# Mutating a nanobody against diaminopimelate epimerase

The target is diaminopimelate epimerase from Jeotgalibacillus, possibly just one domain: MFEDFRFYFDIHQVVATETDAYTVYVKTRILDHEKKEYFEGIVRVDLNPVGIFPKPADIAKSVAPNDLRRKLGMEIKRYIKPQRRFLYELA

The starting nanobody: QVQLQESGGGLVQAGGSLRLSCKASGITSSFAPITWYRQAPGKERELVALIYGSGFSLTVDSVKGRFTISRDNVQNTVYLEMNNLKPEDTAVYYCNALDWYRGVDYWGQGTQVTVSS

Backbone model:
């Protein structure tokens, strides 16, 4: 149902919260299957040595369908995962 | 096809300045930051600075205040302005593009910066 939705991400801010822990402010833009804007806004993502944790409240504000919430969560983790090394090298 | 071409390297006296350019082609929305790395002889390649499409940037402490990263989205070019250069800045400088969706890095061929005392 949401396979043709497109997800665009860009990092706007990174805030250190604890040793080796960060909150990443991800500008998120979602287009529907007709390329019309479905959502644009910030989704905060907590990052620590255990993993990548998009804030559930931010996901819930962005999209309503549960399947789309799960897809957004998966896509934003995919976006953050290969970039973790930059934070450790710069911290 | 992603291609990265560095330019602007050269020989400069300590205290001098250089501006490196990284022209990127084939970059799509699946790409995360454009990043500058450097590698001195006998050392591992190290991160210098990076910049996102938003203009958000990070710079390592060792060059903070001396190096500035910027981008021109019209020309698809990322710049590294290097001021107050020191002999320890001598290295081959590489730009890197990350395809976040595939988890794959692309590298340029590098540009030599040599800072004489």
């Amino acid at each position: 149902m949401f396979e043709d939705f497109r997800f665009y991400f860009d990092i706007h801010q990174v805030v250190a919260t604890e040793t080796d822990a960060y909150t990443v402010y991800v500008k998120t833009r979602i287009l529907d299957h007709e390329k019309k804007e479905y959502f644009e806004g910030i989704v905060r993502v907590d990052l620590n040595p255990v993993g990548i944790f998009p804030k559930p409240a931010d996901i819930a504000k962005s999209v309503a369908p549960n399947d789309l919430r799960r897809k957004l969560g998966m896509e934003i983790k995919r976006y953050i995962k290969p970039q973790r090394r930059f934070l450790y090298e710069l911290a | 096809q992603v291609q990265l071409q560095e330019s602007g390297g050269g020989l400069v006296q300590a205290g001098g300045s250089l501006r490196l350019s990284c022209k990127a082609s084939g970059i799509t929305s699946s790409f995360a930051p454009i990043t500058w790395y450097r590698q001195a002889p006998g050392k591992e390649r190290e991160l210098v600075a990076l910049i996102y499409g938003s203009g958000f940037s990070l710079t390592v402490d060792s060059v903070k205040g001396r190096f500035t990263i910027s981008r021109d989205n019209v020309q698809n070019t990322v710049y590294l302005e290097m001021n107050n250069l020191k002999p320890e800045d001598t290295a081959v400088y590489y730009c890197n593009a990350l395809d976040w969706y595939r988890g794959v890095d692309y590298w340029g061929q590098g540009t030599q910066v040599t800072v004489s005392s």

The site combines a target strand, Arg6 to Val14, with a helical surface between Glu75 and Leu90. The nanobody's CDR2 lies along the strand, while CDR3, parts of CDR1 and CDR2, and the framework meet the helical surface. Numbering is sequential along each chain and follows no antibody scheme.

All structures and binding outcomes here are computed, and none has experimental support. Each round mutates the template, the best design so far, and is judged against it.

## Round 1: Y52L and L98F

Problem: If Y52L and L98F were adopted, would they be worth keeping?

Solution: No, predicted binding declines sharply. In the template, CDR2's Tyr52 touches target Ile11 and hydrogen-bonds to Gln83, while CDR3's Leu98 rests against target Pro82 and Phe86. The variant cannot be placed reliably. Leucine's lack of a polar group or phenylalanine's bulk could be responsible.

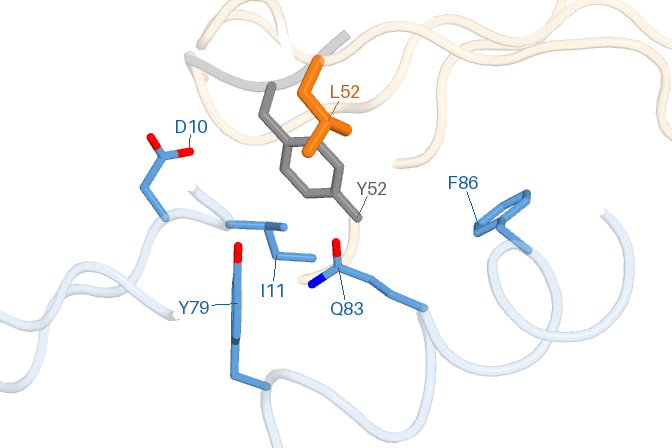
Y52L near target Ile11 and Gln83, with the old side chain gray, the new one orange and target residues blue. Only one of the repeated predictions is pictured each time, with dashes for its possible hydrogen bonds; the text follows the consensus of the predictions, so the two can differ.

## Round 2: F56Y

Problem: Is the F56Y variant predicted to bind more strongly?

Solution: No, it appears comparable, so the template stands. CDR2's Phe56 lies across the target strand from Ile11 to Val14. Tyrosine keeps that coverage and adds a hydrogen bond to Val14's backbone, while binder Ser54 loses contact with target His12. The ring seems to matter more than the hydroxyl.

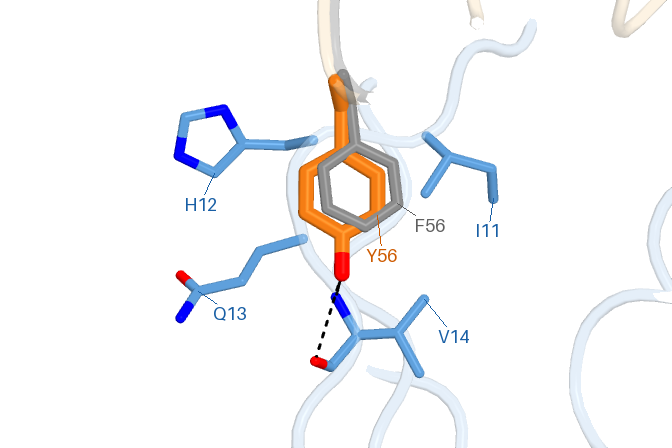
F56Y beside target Ile11, His12, Gln13 and Val14.

## Round 3: F56N

Problem: What is the likely effect of F56N?

Solution: Likely a loss in binding. Small, polar asparagine only grazes the target strand and Leu90, and binder Ser54 again leaves His12. Binder Leu58 reaches target Glu89, but this apparently cannot replace the ring's broad contact.

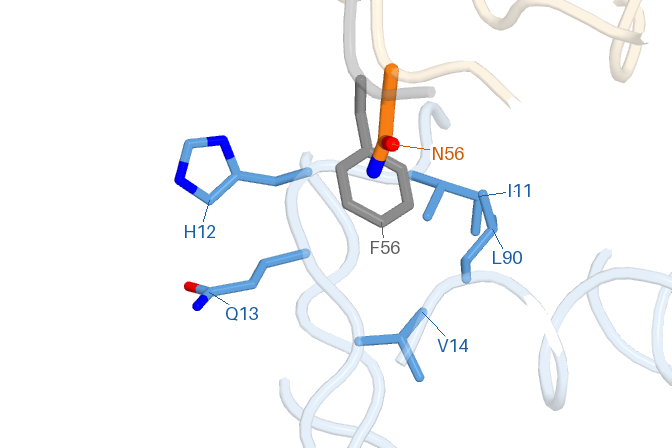
F56N with target Ile11 to Val14 and Leu90.

## Round 4: F56H

Problem: Is F56H better, worse or the same for predicted binding?

Solution: Worse. Histidine touches target His12 and hydrogen-bonds to its backbone, but gives up Ile11, Gln13 and Val14. The Ser54 contact also goes, as it does with tyrosine. A smaller, more polar ring probably covers too little of the strand.

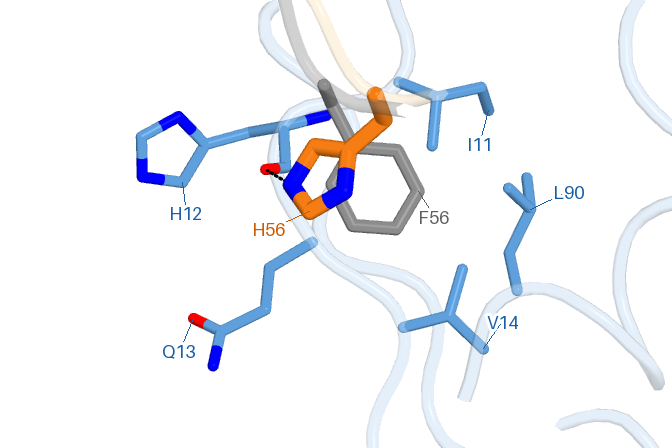
F56H with target Ile11 to Val14 and Leu90.

## Round 5: Y52V and S54Y

Problem: Would Y52V with S54Y be worth keeping?

Solution: No, modelled binding falls steeply, and no dependable pose emerges. Valine cannot reproduce Tyr52's hydrogen bond to target Gln83. Tyrosine may crowd the spot where CDR2's small Ser54 bonds to target Asp10 and Ile11's backbone. Either change could be the cause.

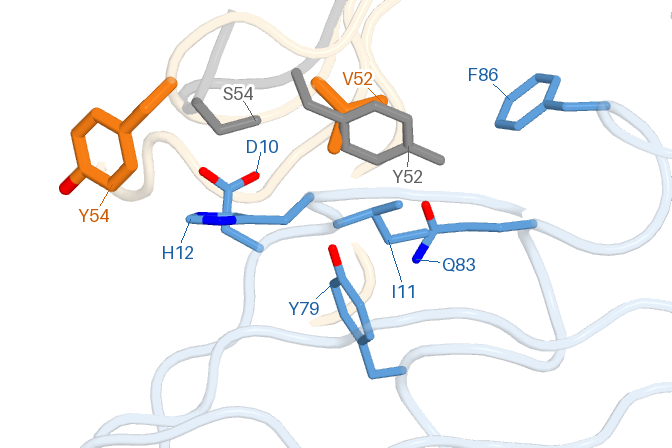
Y52V and S54Y laid onto the earlier pose, near target Asp10, Ile11, His12 and Gln83.

## Round 6: Y52D and Y101W

Problem: Is the variant with Y52D and Y101W predicted to bind more strongly?

Solution: No, it appears far weaker, and its placement is uncertain. Aspartate would put a short, charged side chain near target Asp10 and nonpolar Ile11. Tryptophan enlarges CDR3's Tyr101, which leans on and hydrogen-bonds to target Arg78. Their effects cannot be separated.

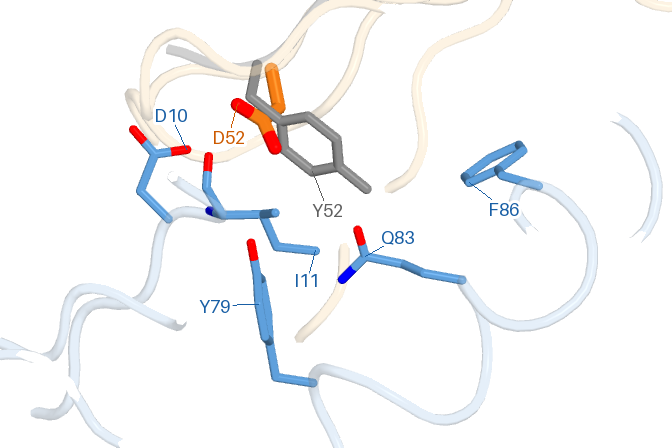
Y52D laid onto the earlier pose, near target Asp10, Ile11 and Gln83.

## Round 7: G53V and Y101N

Problem: What is the likely effect of G53V with Y101N?

Solution: Likely no real change in binding, so neither is kept. CDR2's Gly53 bonds through its backbone to target Asp10, which valine merely brushes. Asn101 loses tyrosine's packing against target Arg78 but hydrogen-bonds to it through both backbone and side chain. The mutations may be individually neutral or may offset each other.

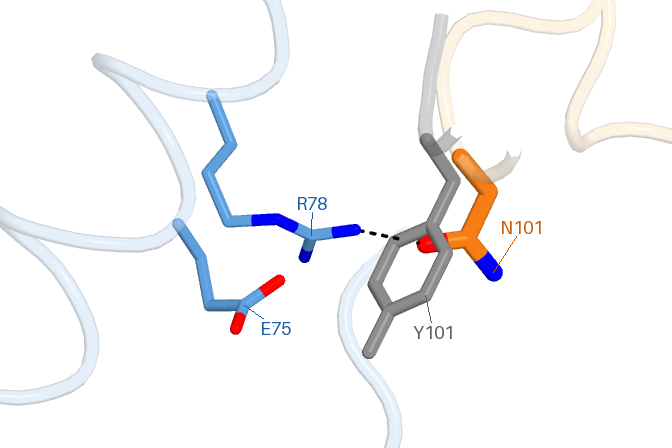
Y101N beside target Glu75 and Arg78.

## Round 8: L98I

Problem: Does L98I make predicted binding better, worse or the same?

Solution: The same, and leucine stays. Isoleucine branches closer to the backbone and makes no lasting contact with target Pro82 or Phe86. Binder Tyr101 also loses a hydrogen bond to target Arg78. The contacts do not explain why these losses cost so little.

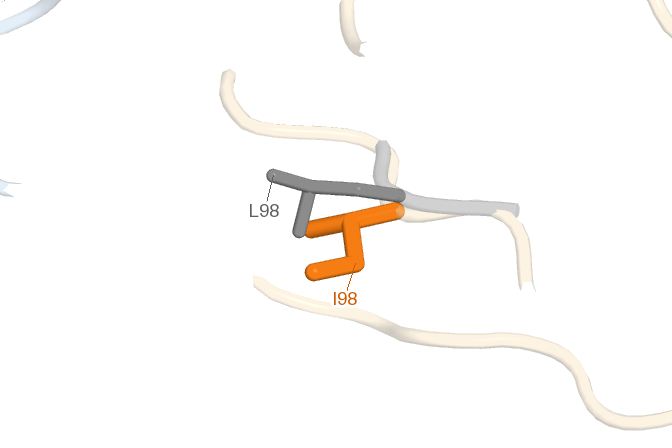
L98I with the old binder laid onto the new pose and no target residue close enough to draw.

## Round 9: G103N

Problem: If G103N were adopted, would it be worth keeping?

Solution: Yes, predicted binding improves, and this becomes the template. CDR3's position 103 only skims target Pro82 before and after, so contacts offer no explanation. Replacing flexible glycine might steady the loop.

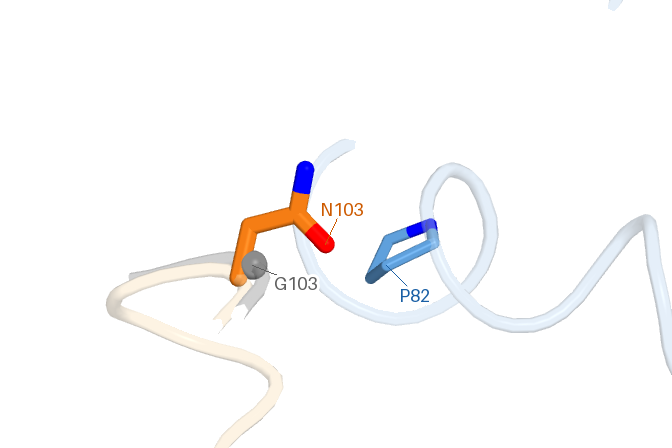
G103N beside target Pro82.

## Round 10: I34M

Problem: Is the I34M variant predicted to bind more strongly?

Solution: No, it appears comparable and is set aside. Neither isoleucine nor methionine at this CDR1 position stays in touch with the target, so the hydrophobic swap plausibly leaves the interface alone.

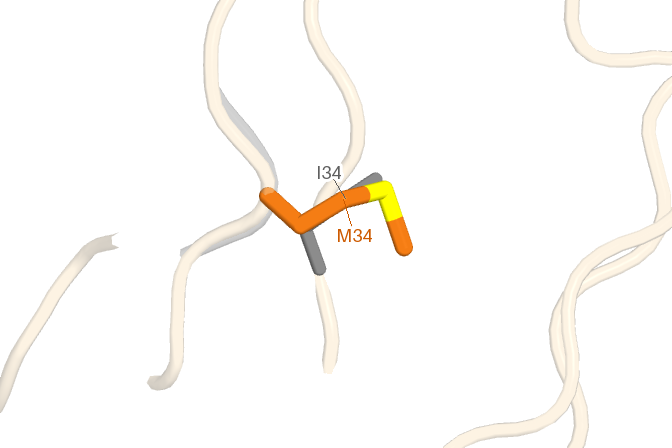
I34M, with no target residue close enough to draw.

## Round 11: Y52Q

Problem: What is the likely effect of Y52Q?

Solution: Likely a gain in binding, and it joins G103N in the template. Glutamine keeps the contact with target Ile11 and the hydrogen bond to Gln83, although both it and binder Ala32 lose packing against Gln83. A slimmer, neutral hydrogen-bonding side chain may fit better between strand and helix.

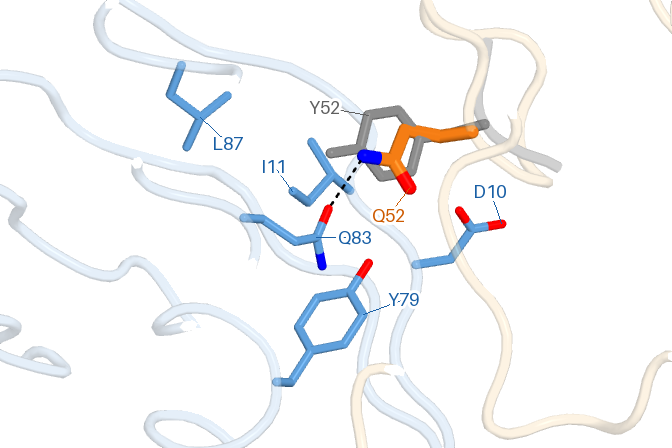
Y52Q among target Asp10, Ile11, Tyr79, Gln83 and Leu87.

## Round 12: F31D and Y101R

Problem: Is F31D with Y101R better, worse or the same for predicted binding?

Solution: Better, and both enter the template. CDR1's Phe31 has no steady target contact, and aspartate just grazes target Tyr8. Arg101 gives up tyrosine's packing against target Arg78 but keeps the backbone hydrogen bond. It also bonds to target Phe7's backbone and lies against Arg6, despite their like charges.

Elsewhere, binder Thr35 meets target Phe86, Leu98 meets Gln83, and Gln52 bonds to Tyr79. Binder Ser29, Pro33 and Leu50 lose their contacts with Tyr8, Phe86 and Leu90, respectively. Neither mutation can be credited alone.

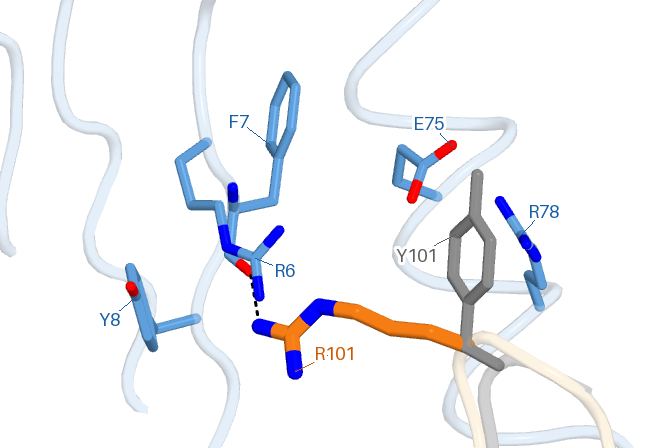
Y101R with target Arg6, Phe7, Tyr8, Glu75 and Arg78.

## Round 13: S54R

Problem: Would S54R be worth keeping?

Solution: No, predicted binding drops sharply. Arginine keeps the backbone bond to target Asp10 and forms a salt bridge with Glu40, but approaches positive Lys27 and loses serine's bond to Ile11's backbone and contact with His12. Binder Leu58 and Arg101 also part from target Ala91 and Arg6. Serine's close fit to the strand seems worth more than the salt bridge.

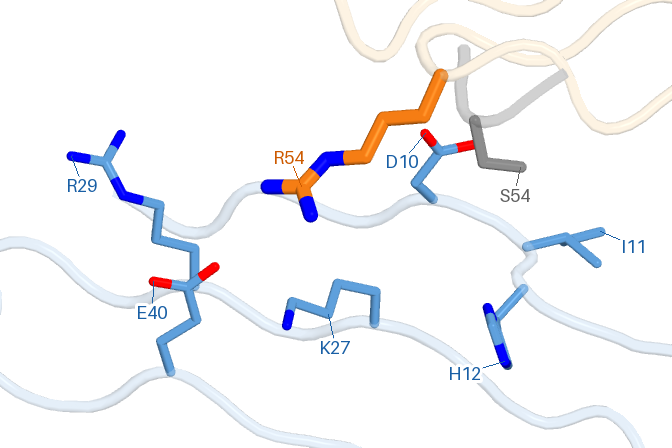
S54R with target Asp10, Ile11, His12, Lys27 and Glu40.

## Round 14: Q52K

Problem: Is the Q52K variant predicted to bind more strongly?

Solution: No, it appears much weaker, with no trustworthy pose. Gln52 touches target Ile11 and hydrogen-bonds to Tyr79 and Gln83. Lysine cannot accept hydrogen bonds, and its charge is probably costly to bury here.

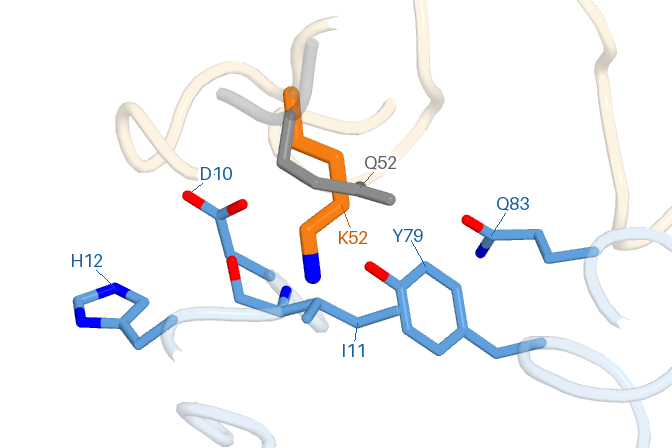
Q52K laid onto the earlier pose, near target Ile11, Tyr79 and Gln83.

## Round 15: W100F

Problem: What is the likely effect of W100F?

Solution: Likely a large loss in binding. Like CDR3's Trp100, phenylalanine contacts target Phe9, Arg78 and Tyr79. It even adds a backbone bond to Arg78, and binder Arg101 trades target Arg6 for Tyr8. However, binder Asp105 loses its salt bridge with target Arg85, and Leu58 leaves Ala91. The smaller ring may fill this space too loosely to hold the binder in position.

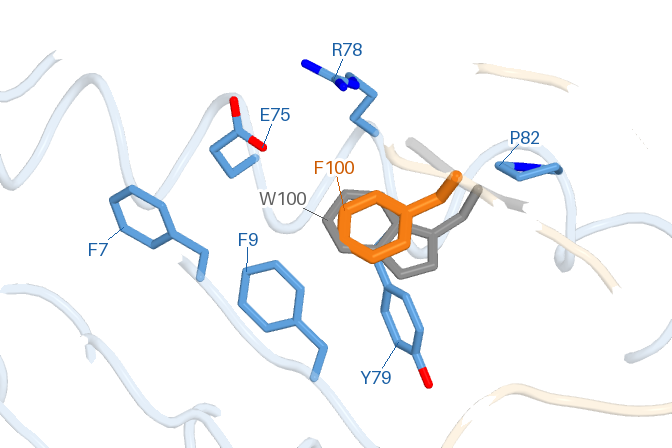
W100F among target Phe9, Arg78, Tyr79 and Pro82.

## Round 16: L98H

Problem: Does L98H make predicted binding better, worse or the same?

Solution: Worse. Histidine keeps target Pro82 but loses Gln83, as does binder Pro33. The Asp105 salt bridge and Leu58's contact with target Ala91 disappear, while Trp100 gains target Glu75. Since isoleucine sheds contacts harmlessly in round 8, the trouble may be a polar ring disturbing its neighbours.

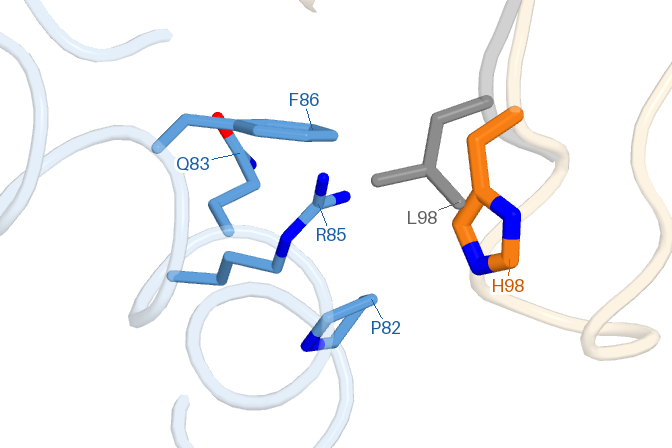
L98H beside target Pro82, Gln83, Arg85 and Phe86.

## Round 17: T35W and L50V

Problem: If T35W and L50V were adopted, would they be worth keeping?

Solution: No, computed binding declines steeply. CDR1's Thr35 and CDR2's Leu50 both touch target Phe86, as do their replacements, and tryptophan adds Gln83. Binder Leu58 trades target Ala91 for Phe86, Phe56 loses Gln13, and the Asp105 salt bridge breaks. Tryptophan may wedge the surfaces apart, though valine could contribute.

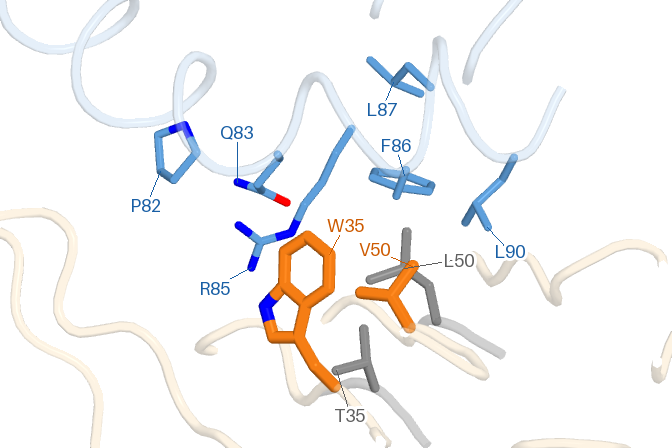
T35W and L50V near target Gln83, Phe86 and Leu90.

## Round 18: G53P

Problem: Is the G53P variant predicted to bind more strongly?

Solution: No, it appears weaker. Proline touches target Asp10 but lacks the backbone NH to hydrogen-bond to it, and framework Val60 loses target Leu90. Valine also drops that bond in round 7 without a net cost, albeit alongside another mutation, so proline's rigidity may be the greater problem.

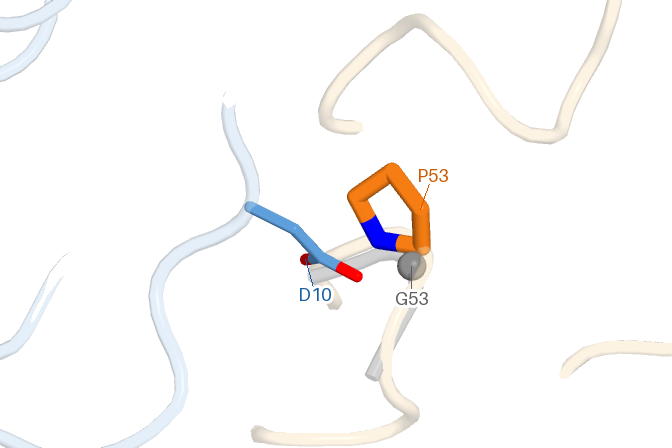
G53P beside target Asp10.

## Round 19: L58M and R101L

Problem: What is the likely effect of L58M with R101L?

Solution: Likely a loss in binding. Methionine preserves the contacts of CDR2's Leu58 with target Leu90 and Ala91. Leu101 keeps the backbone bond to target Arg78 but loses Arg6 and Phe7. Binder Leu50 gains target Leu90 as Val60 loses it. The lost links to the strand are a plausible cause, but neither mutation is tested alone.

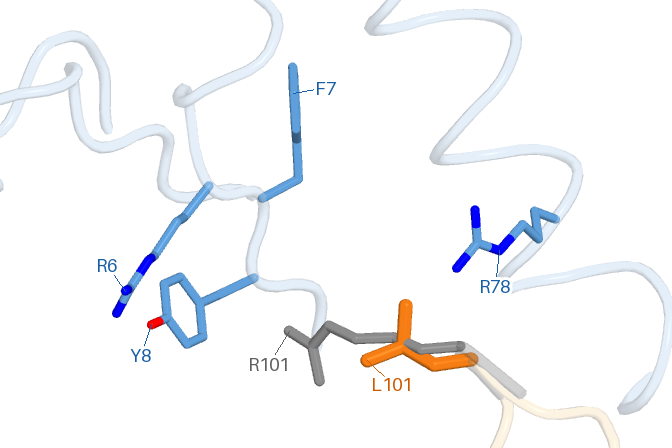
R101L with target Arg6, Phe7, Tyr8 and Arg78.

## The final design

The best design comes from round 12 and carries F31D, Y52Q, Y101R and G103N. It is predicted to bind far better than the start, with a confidently modelled interface.

Its sequence: QVQLQESGGGLVQAGGSLRLSCKASGITSSDAPITWYRQAPGKERELVALIQGSGFSLTVDSVKGRFTISRDNVQNTVYLEMNNLKPEDTAVYYCNALDWRRNVDYWGQGTQVTVSS

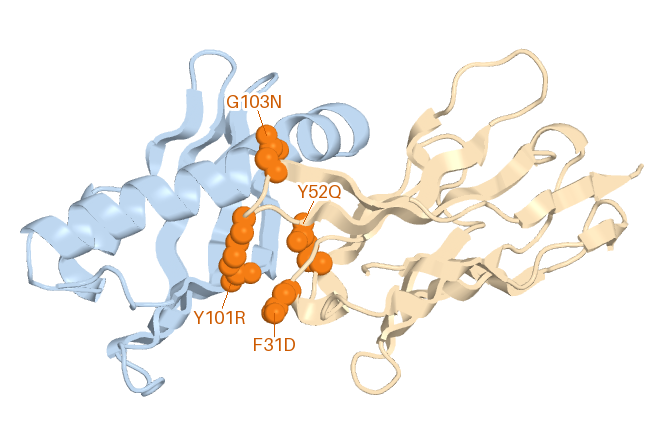
The whole final complex, with the target pale blue, the binder pale orange and the side chains that differ from the start as orange spheres.

## What this target wants

Along the target strand, the predictions favor small, hydrogen-bonding serine at binder position 54 and phenylalanine or tyrosine at 56. Between strand and helix, they favor neutral glutamine at 52 and the full bulk of tryptophan at 100.

On the helical surface, the favored design has aliphatic leucine at 98, covers target Phe86 and Leu90 with Thr35, Leu47, Leu50, Leu58 and Val60, and pairs Asp105 with target Arg85. Asn103 helps for unclear reasons. Arg101, which links strand and helix, is favored together with Asp31.

The predictions discourage lysine at 52, proline at 53, arginine at 54, smaller polar residues at 56, histidine at 98 and a smaller ring at 100. Here, an added hydrogen bond or salt bridge does not make up for a lost close fit.